The target was a bacterial GIY-YIG domain-containing protein.

Target sequence: MARRPHYHVYVIELSKDVLLEPRFRKSNPDYVEGQPCVYVGMTGLDPDVRFDKHKAGIQANRYVTKYGLRLLPDLYEGFNPMRYEDAQAREVEIGIDLRSAGFGVWQA

Starting nanobody (VHH), numbered sequentially along the chain: EVQLVESGGGLVQPGGSLRLSCAASGRSIFVYTNAWYRQAPGKGRELVAGIDIYGSTYYADSVKGRFTISRDNAKNTLYLQMNSLRPEDTAVYYCAAAVLFNDDLSGLRPSDIDYWGQGTLVTVSS

Computed backbone of the complex, before any changes:
């Protein structure tokens, strides 16, 4: 029986204080002052559940734990759900698009 | 860069409805602040509605409650649903995208726009 698509891409707004992190800055050499900062991820969970795990420090990205403000479902909900390979590709594409627009982006 | 192509304009009676579409290509539309402007004959372009990357929306007072901006990021398309149309809504409608984020959509001026569509004519007449 074919597995139904259940992977999700998601985008989290990060506080601009993340720009104080040297590794975040190094990862975003083309950041344009004033543009948003975000985390882009992929999960087999509901994005709300994954966000809660991040904020609780459970299998979490430290920037999301410390700087994560909220999910931005308007950016991503129309893509979901997807097969694993499609979600993986979409996660990469979202990151490329956002960086090209001068956003600060973190992706694990 | 992004290319924007509007469609859905036409002749409609007062009180009628139209849905404008703006198909984007070359880059994903969701990275921009998106907007609809309109230009009546002999006038400048005026902001009708805007939506930012966070999903926050703005509407000009003249269209509030009648028009709805939305987008479908999977289809890379911006929409303007126009209800209860009036003769004063007659204009060429332009799809617009701004690269720089602005948290005050009401202050988004034509000079802030980086990419424009070619426009679609909406005529509201008996």
């Amino acid at each position: 029986m074919a597995r139904r698509p259940h992977y999700h891409v998601y985008v989290i707004e990060l506080s601009k204080d993340v720009l104080l992190e040297p590794r975040f800055r190094k990862s975003n050499p083309d950041y344009v002052e004033g543009q948003p900062c975000v985390y882009v991820g992929m999960t087999g969970l509901d994005p709300d559940v994954r966000f809660d795990k991040h904020k609780a420090g459970i299998q979490a990205n430290r920037y999301v734990t410390k700087y994560g403000l909220r999910l931005l479902p308007d950016l991503y909900e129309g893509f979901n759900p997807m097969r694993y390979e499609d979600a993986q590709a979409r996660e990469v594409e979202i990151g490329i698009d956002l960086r090209s627009a001068g956003f600060g982006v973190w992706q694990a | 860069e992004v290319q924007l192509v509007e469609s859905g304009g036409g002749l409609v009676q007062p009180g009628g409805s139209l849905r404008l579409s703006c198909a984007a290509s070359g880059r994903s539309i969701f990275v921009y602040t998106n907007a609809w402007y309109r230009q009546a004959p002999g006038k400048g372009r005026e902001l009708v509605a805007g939506i930012d990357i966070y999903g926050s929306t703005y509407y000009a007072d003249s269209v509030k409650g009648r028009f709805t901006i939305s987008r479908d990021n999977a289809k890379n398309t911006l929409y303007l649903q126009m209800n209860s149309l009036r003769p004063e809504d007659t204009a060429v409608y332009y799809c617009a995208a701004a690269v720089l984020f602005n948290d005050d959509l009401s202050g988004l001026r034509p000079s802030d726009i980086d990419y424009w569509g070619q426009g679609t004519l909406v005529t509201v007449s008996s």

Every structure and every effect on binding described here was computed rather than measured.

## Variant 1: Y54R

Binder Y54, in CDR2, rested against target E13, P36 and L72. Relative to the starting design, Y54R was predicted to make the nanobody a far poorer binder. The complex could not be modelled reliably, so no new contacts could be assigned. Arginine can in principle pair with a glutamate, but it may have been a poor substitute for an aromatic ring against proline and leucine. The starting design remained the current lead.

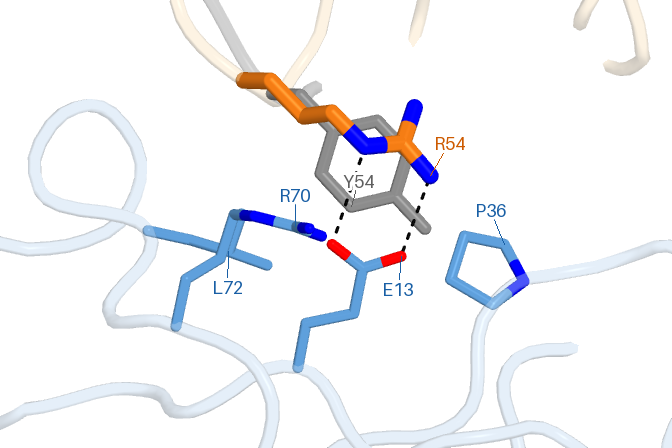
Y54R is shown with the old side chain in gray, the new one in orange, and target E13, P36, R70 and L72 in blue. In every panel, a dashed line is a polar contact in that particular model; a bond that most other predictions lack is treated as absent in the text.

## Variant 2: I53Y

The neighboring binder residue, I53, touched target P36 and F103. In the I53Y variant, the modelled hold on the target was weaker. Tyrosine kept the contact with P36 but exchanged F103 for target L72. Binder Y54 gained a hydrogen bond to target E13 while leaving P36, and binder F101 lost its contacts with target Q35 and P36. The larger side chain probably crowded its neighbors, and the change was dropped.

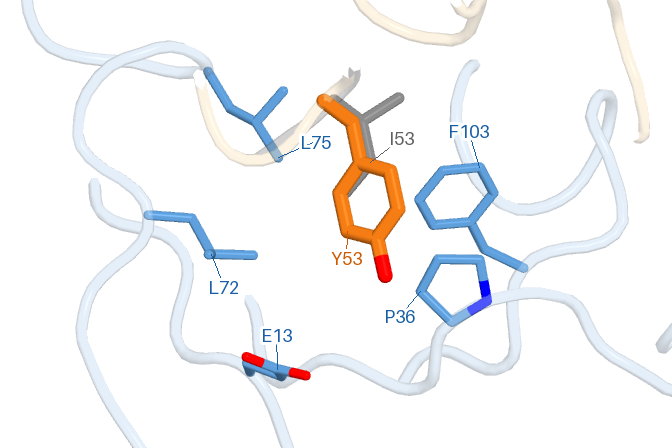
I53Y is shown among target E13, P36, L72, L75 and F103.

## Variant 3: V99A

In CDR3, binder V99 made a hydrogen bond through its backbone to target Q35. With V99A, the predicted association deteriorated. Alanine only grazed Q35, and although binder L100 settled against that residue, binder F101 came away from target Q35 and P36. A backbone bond can depend on the side chain that positions it, and valine may have played that part here. Valine was kept.

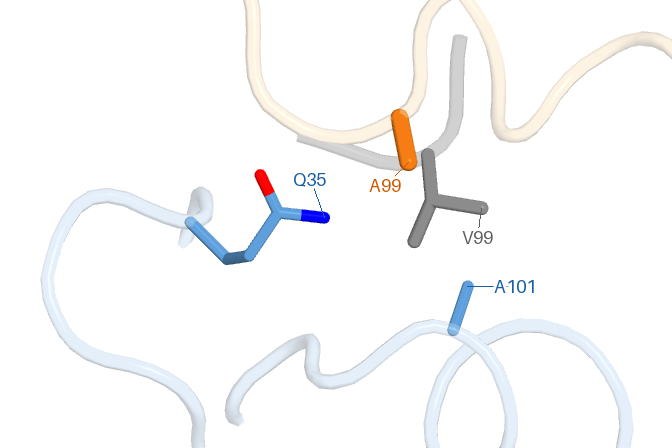
V99A is shown beside target Q35 and A101.

## Variant 4: G55N

Binder G55, in CDR2, made only marginal contact with target D74. When G55N was modelled, binding worsened sharply. No dependable arrangement of the complex emerged, leaving no contacts to explain the loss. This one substitution could not show whether the position needed glycine or was simply unsuited to asparagine. The current lead stood.

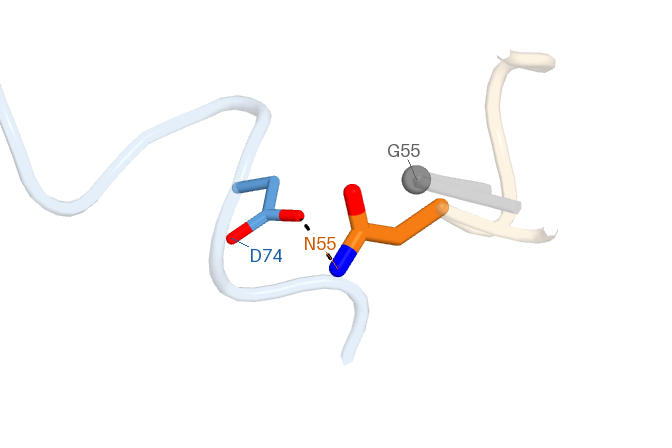
G55N is shown next to target D74.

## Variant 5: R27N

Binder R27, in CDR1, lightly brushed target S100. Checked in silico, R27N looked like a downgrade. Asparagine formed a hydrogen bond to S100, but binder Y54 lost target P36, and binder F101 again lost target Q35 and P36. The new polar contact apparently did not repay the losses elsewhere in the interface, so arginine stayed.

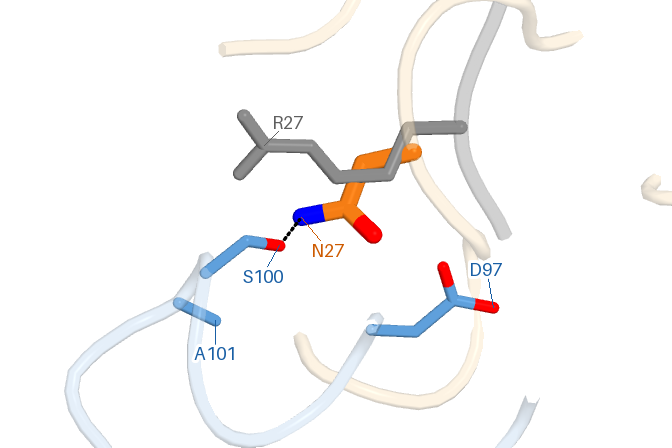
R27N is shown with target D97, S100 and A101.

## Variant 6: V99I

V99I added one carbon to the binder valine whose backbone bonded to target Q35. Relative to the current lead, it gave a poorer predicted binder. Isoleucine preserved that bond, yet binder L100 moved against Q35 and binder F101 gave up target Q35 and P36, just as with alanine. Both a smaller and a larger residue had now disturbed the loop, suggesting a close fit around valine. The change was discarded.

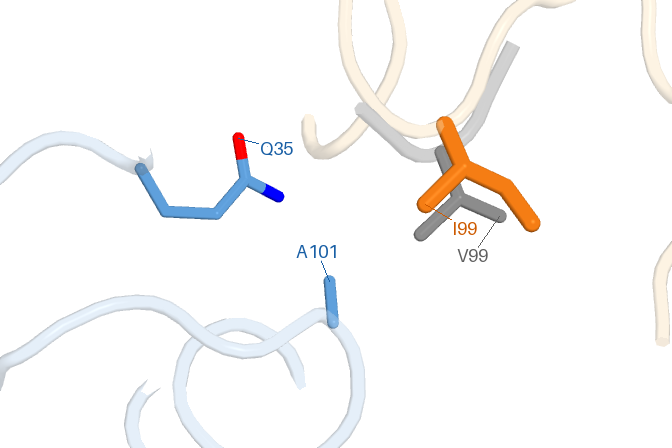
V99I is shown near target Q35 and A101.

## Variant 7: Y54L

Y54L put a branched aliphatic side chain where the binder's tyrosine met target E13, P36 and L72. In this variant, the computed hold on the target was far weaker. As with arginine, the nanobody could not be placed with confidence. Hydrophobic character alone seemed insufficient, which pointed to tyrosine's flat ring, its reach or its hydroxyl. Tyrosine was retained.

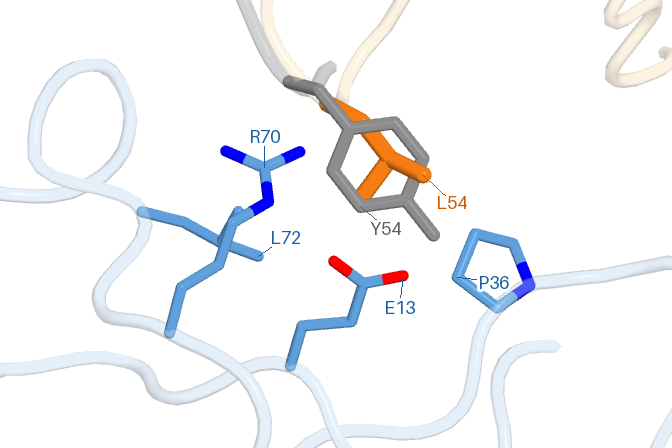
Y54L is shown facing target E13, P36, R70 and L72.

## Variant 8: D52H

Binder D52, in CDR2, lay just within reach of target D74. With D52H, the predicted association improved. Histidine made no lasting contact with the target, while adjacent binder I53 shifted from target P36 to L75. The gain may have come from removing a negative charge near an aspartate, from that repacking, or from both. A residue need not form a contact of its own to help. This variant became the current lead.

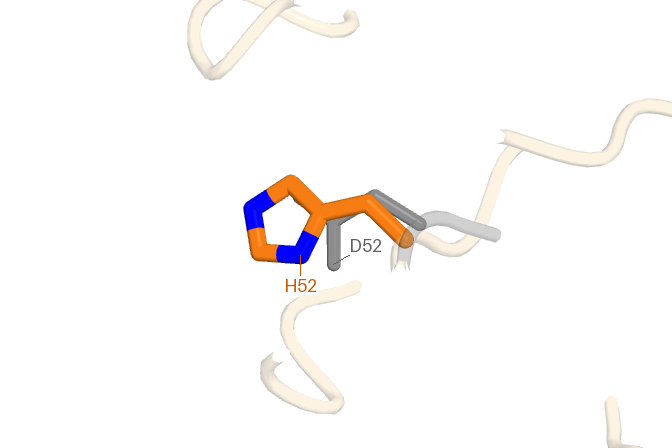
D52H is shown with no target residue close enough to be drawn.

## Variant 9: Y54D and L100K

Y54D replaced the binder ring lying on target E13, P36 and L72, while L100K altered a CDR3 leucine that skimmed target V32 and Q35. When the pair was modelled, binding worsened greatly. There was no trustworthy structure to inspect. Aspartate plausibly sacrificed packing and brought a like charge toward target E13, but its effect could not be separated from the lysine's. Neither change was kept.

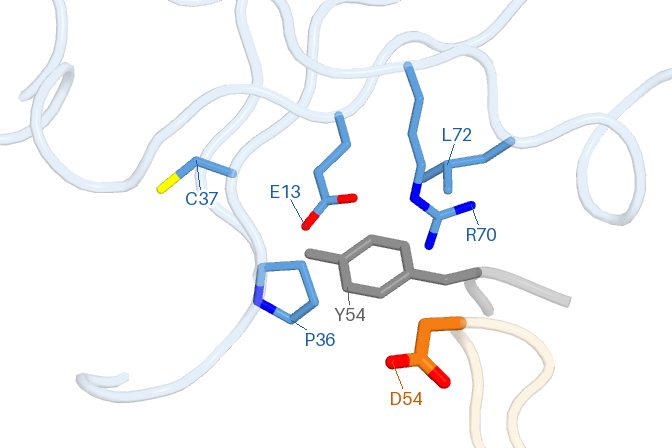
Y54D is shown with target E13, P36, C37, R70 and L72.

## Variant 10: S28L and G55H

Binder S28, in CDR1, touched and hydrogen-bonded to target D97, while binder G55 scarcely reached target D74. Checked in silico, S28L with G55H looked like a major upgrade.

Leucine spread across target E93, I94 and D97 and bonded to D97 through its backbone, while histidine lay against target D74. Binder R27 now leaned on D97 and formed a salt bridge with it. Binder F30 engaged target F79 while releasing D97 and L98, and binder A74 left F79. Broader coverage of the target helix was a likely benefit, although this variant alone could not divide the credit. Both changes joined D52H in the current lead.

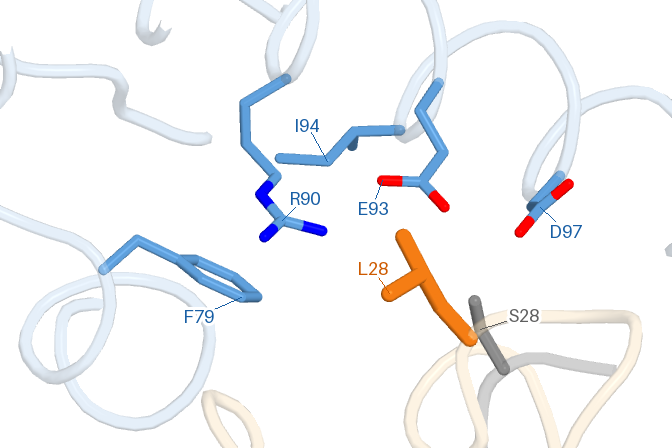
S28L is shown among target F79, R90, E93, I94 and D97.

## Variant 11: L100P

Binder L100 had only glancing contact with target V32 and Q35. Relative to the current lead, L100P was predicted to make a much poorer binder. Proline still grazed Q35, and binder N73, in the framework, stopped resting on target F79. These small differences did not explain so large a loss. Proline restricts the backbone and may have strained the loop between binder V99 and F101, both bonded to target Q35. Leucine stayed.

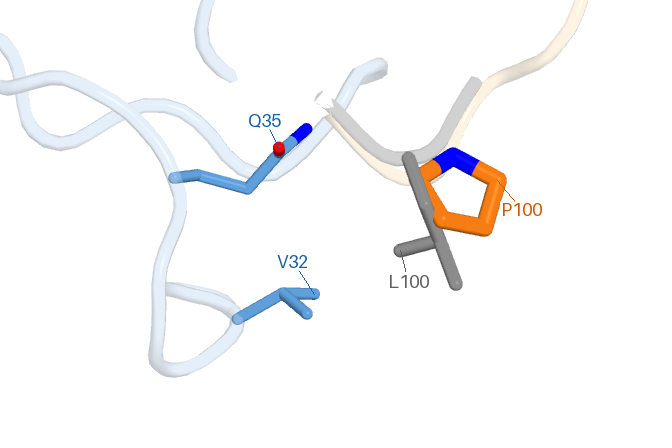
L100P is shown beside target V32 and Q35.

## Variant 12: Y54R

Y54R was tried again, now on the current lead, where binder Y54 still covered target E13, P36 and L72. In this variant, the modelled hold on the target was much weaker. This time the contacts could be read: arginine formed a salt bridge with E13, and binder H55 gained a hydrogen bond to target D74. The tyrosine's packing was gone, however, and it was apparently worth more than both polar gains. The change was again rejected.

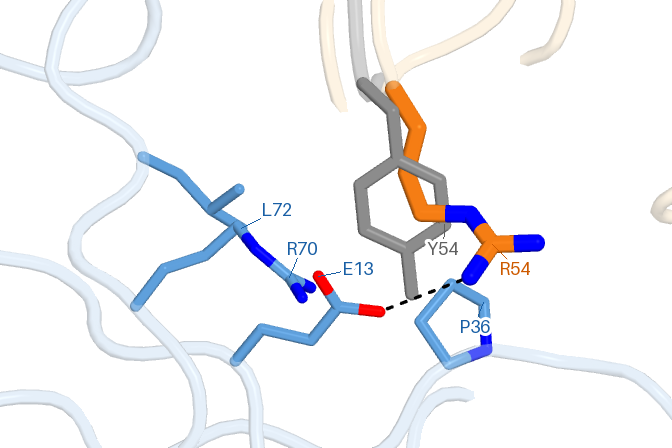
Y54R is shown near target E13, P36, R70 and L72.

## Variant 13: V31A and Y54W

Binder V31, in CDR1, nestled against target D97, L98 and A101, and binder Y54 against target E13, P36 and L72. With V31A and Y54W together, the predicted association deteriorated severely. Tryptophan kept the tyrosine's partners, whereas alanine reached only L98. Binder R27 also came to rest on target S100. Lost packing at position 31 was a plausible cause, but a poor fit of the bulkier tryptophan could not be excluded. Neither change was carried forward.

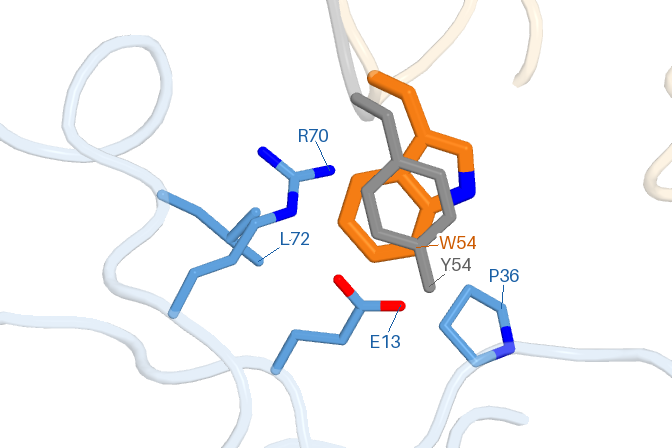
Y54W is shown against target E13, P36, R70 and L72.

## Variant 14: F30I

Binder F30, in CDR1, occupied a hydrophobic patch formed by target L75, F79 and I94. When F30I was modelled, binding worsened greatly. Isoleucine touched L75 and F79 but fell short of I94. In the binder framework, N73 lost its hydrogen bond to the backbone of target L75 and A74 left target G78, although binder H55 gained a hydrogen bond to target D74. The phenyl ring probably spanned the patch in a way the shorter side chain could not, and it was retained.

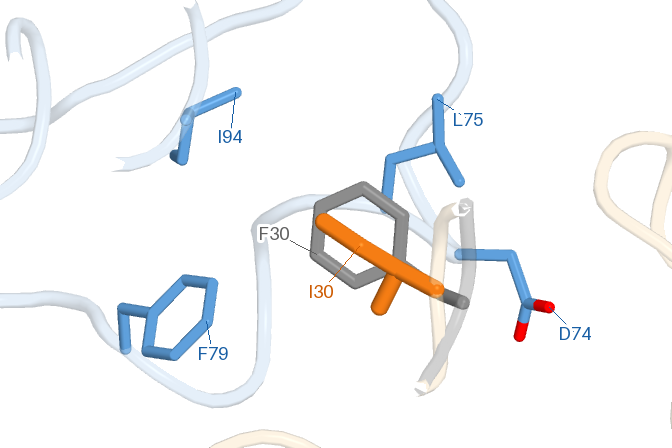
F30I is shown among target D74, L75, F79 and I94.

## Variant 15: L28S

L28S restored the original serine where binder L28 lay along target E93, I94 and D97. Checked in silico, the reversal looked like a major downgrade. Serine engaged only D97, and binder R27 lost its packing and salt bridge there. Binder F30 moved from target F79 to L98, while binder A74 regained F79. Because binder H55 was still present, this variant isolated the leucine as important to the current lead, probably through both its own packing and the placement of its neighbors. Leucine stayed.

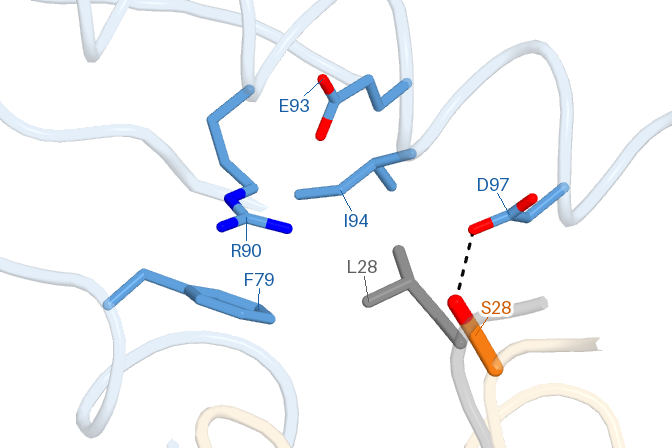
L28S is shown with target F79, R90, E93, I94 and D97.

## Variant 16: Y54D and H55G

Y54D and H55G removed adjacent binder rings, one on target E13, P36 and L72 and the other on target D74. Relative to the current lead, they gave a far poorer predicted binder. Aspartate hardly met L72 and D74, and glycine only brushed D74. Among other shifts, binder R71 formed a salt bridge with target D74 and binder A74 moved from target G78 to F79. Lost CDR2 packing was the likely cause, though each change's share was unknown. Both were dropped.

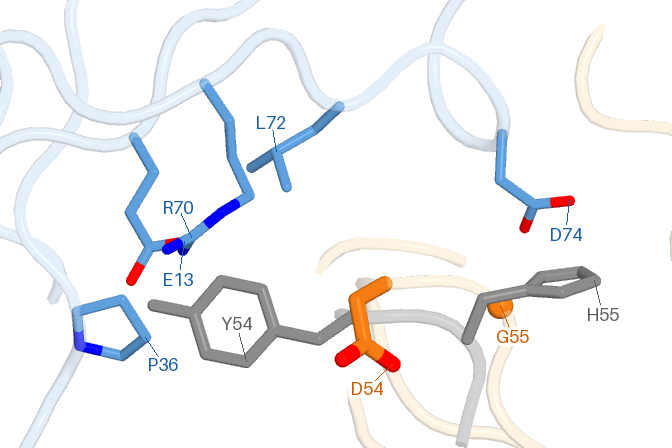
Y54D and H55G are shown with target E13, P36, R70, L72 and D74.

## Variant 17: V99L

In the current lead, binder V99 bonded through its backbone to target Q35 and also touched target A101. In the V99L variant, the computed hold on the target was far weaker. Leucine kept both interactions, so the contacts offered no explanation. Together with the alanine and isoleucine results, this suggested that valine's exact size and shape mattered, and it remained in place.

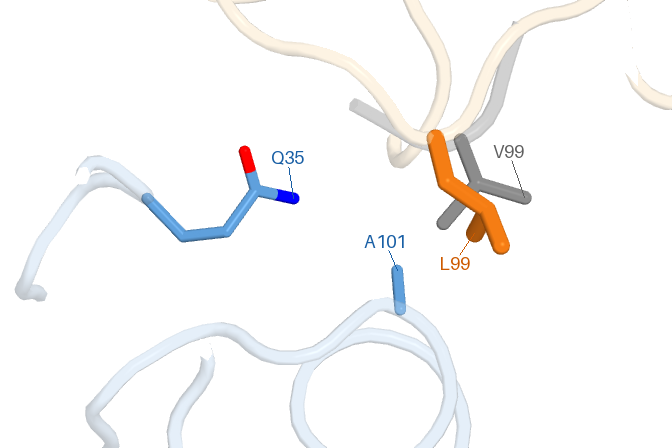
V99L is shown next to target Q35 and A101.

## Variant 18: L28R

L28R introduced a positive charge where binder L28 covered target E93, I94 and D97. With this change, the predicted association deteriorated steeply. Arginine lay against target F79 and D97 but came close to target R90, another positive residue. Binder R27 lost its salt bridge to D97, although binder R71 gained one to target D74. Despite the acidic residues nearby, repulsion and the loss of leucine's packing probably dominated. The current lead was unchanged.

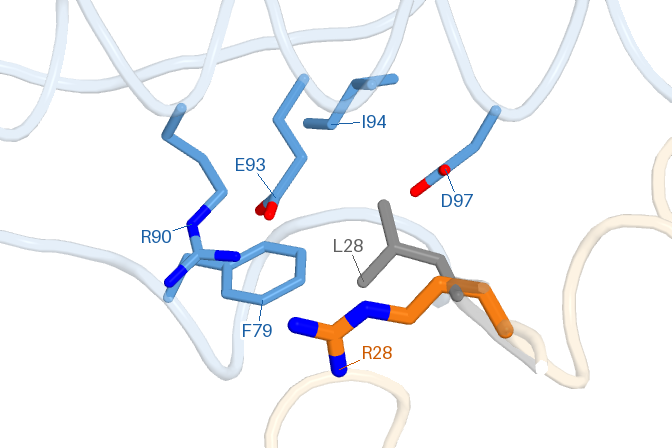
L28R is shown near target F79, R90, E93, I94 and D97.

## Variant 19: H55Y

Binder H55 rested on target D74. When H55Y was modelled, binding held at about the same level. Tyrosine packed against target D74 and L75 and added a hydrogen bond to the backbone of D74. The extra contacts brought no clear gain, perhaps because burying a polar group also costs interactions with water. Either ring seemed acceptable, and histidine was kept.

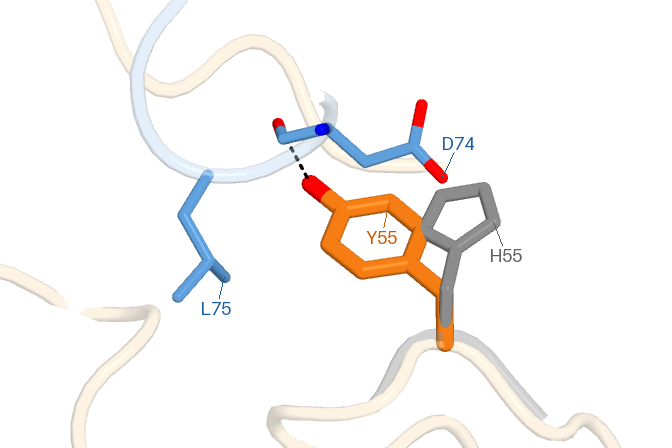
H55Y is shown beside target D74 and L75.

## The resulting design

The best design overall carried S28L, D52H and G55H. It was predicted to bind far better than the starting nanobody, and its interface was modelled with confidence.

Final sequence: EVQLVESGGGLVQPGGSLRLSCAASGRLIFVYTNAWYRQAPGKGRELVAGIHIYHSTYYADSVKGRFTISRDNAKNTLYLQMNSLRPEDTAVYYCAAAVLFNDDLSGLRPSDIDYWGQGTLVTVSS

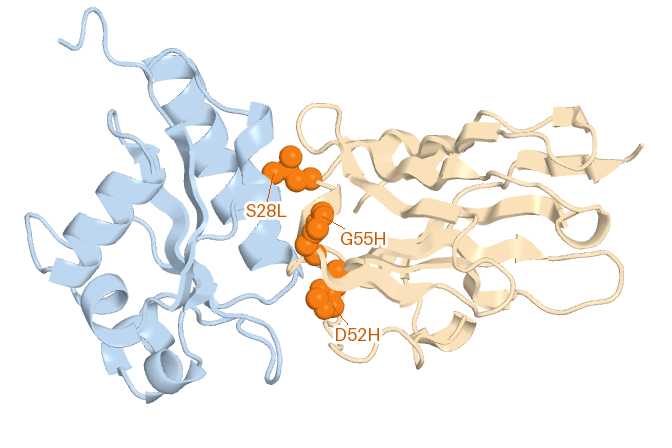
The whole final complex is shown with the target in pale blue, the binder in pale orange, and the side chains changed by S28L, D52H and G55H as orange spheres.

## What the predictions favored

In CDR1, the predictions favored nonpolar packing on the target's helices. Binder L28 covered target E93, I94 and D97, where serine and arginine both did much worse. Binder F30 bridged target L75, F79 and I94 as isoleucine could not. Binder V31 lay against target D97, L98 and A101, though it was never changed alone, and binder R27 supplied a salt bridge to target D97.

In CDR2, they favored isoleucine at binder position 53, against target L75 and F103, and tyrosine at 54, against target E13, P36 and L72. Near target D74, histidine was preferred to aspartate at binder position 52. Position 55 accepted histidine or tyrosine, whereas asparagine fared badly in the starting design. The framework contributed too, with binder N73 bonding to the backbone of target D74 and L75.

In CDR3, they favored leaving the loop intact, with valine at 99, no proline at 100, and the backbones of binder V99 and F101 bonded to target Q35. Across the interface, the changes to avoid were those that gave up a well-seated aromatic ring, put a charge beside a like charge, or gained a hydrogen bond or salt bridge at the expense of existing packing.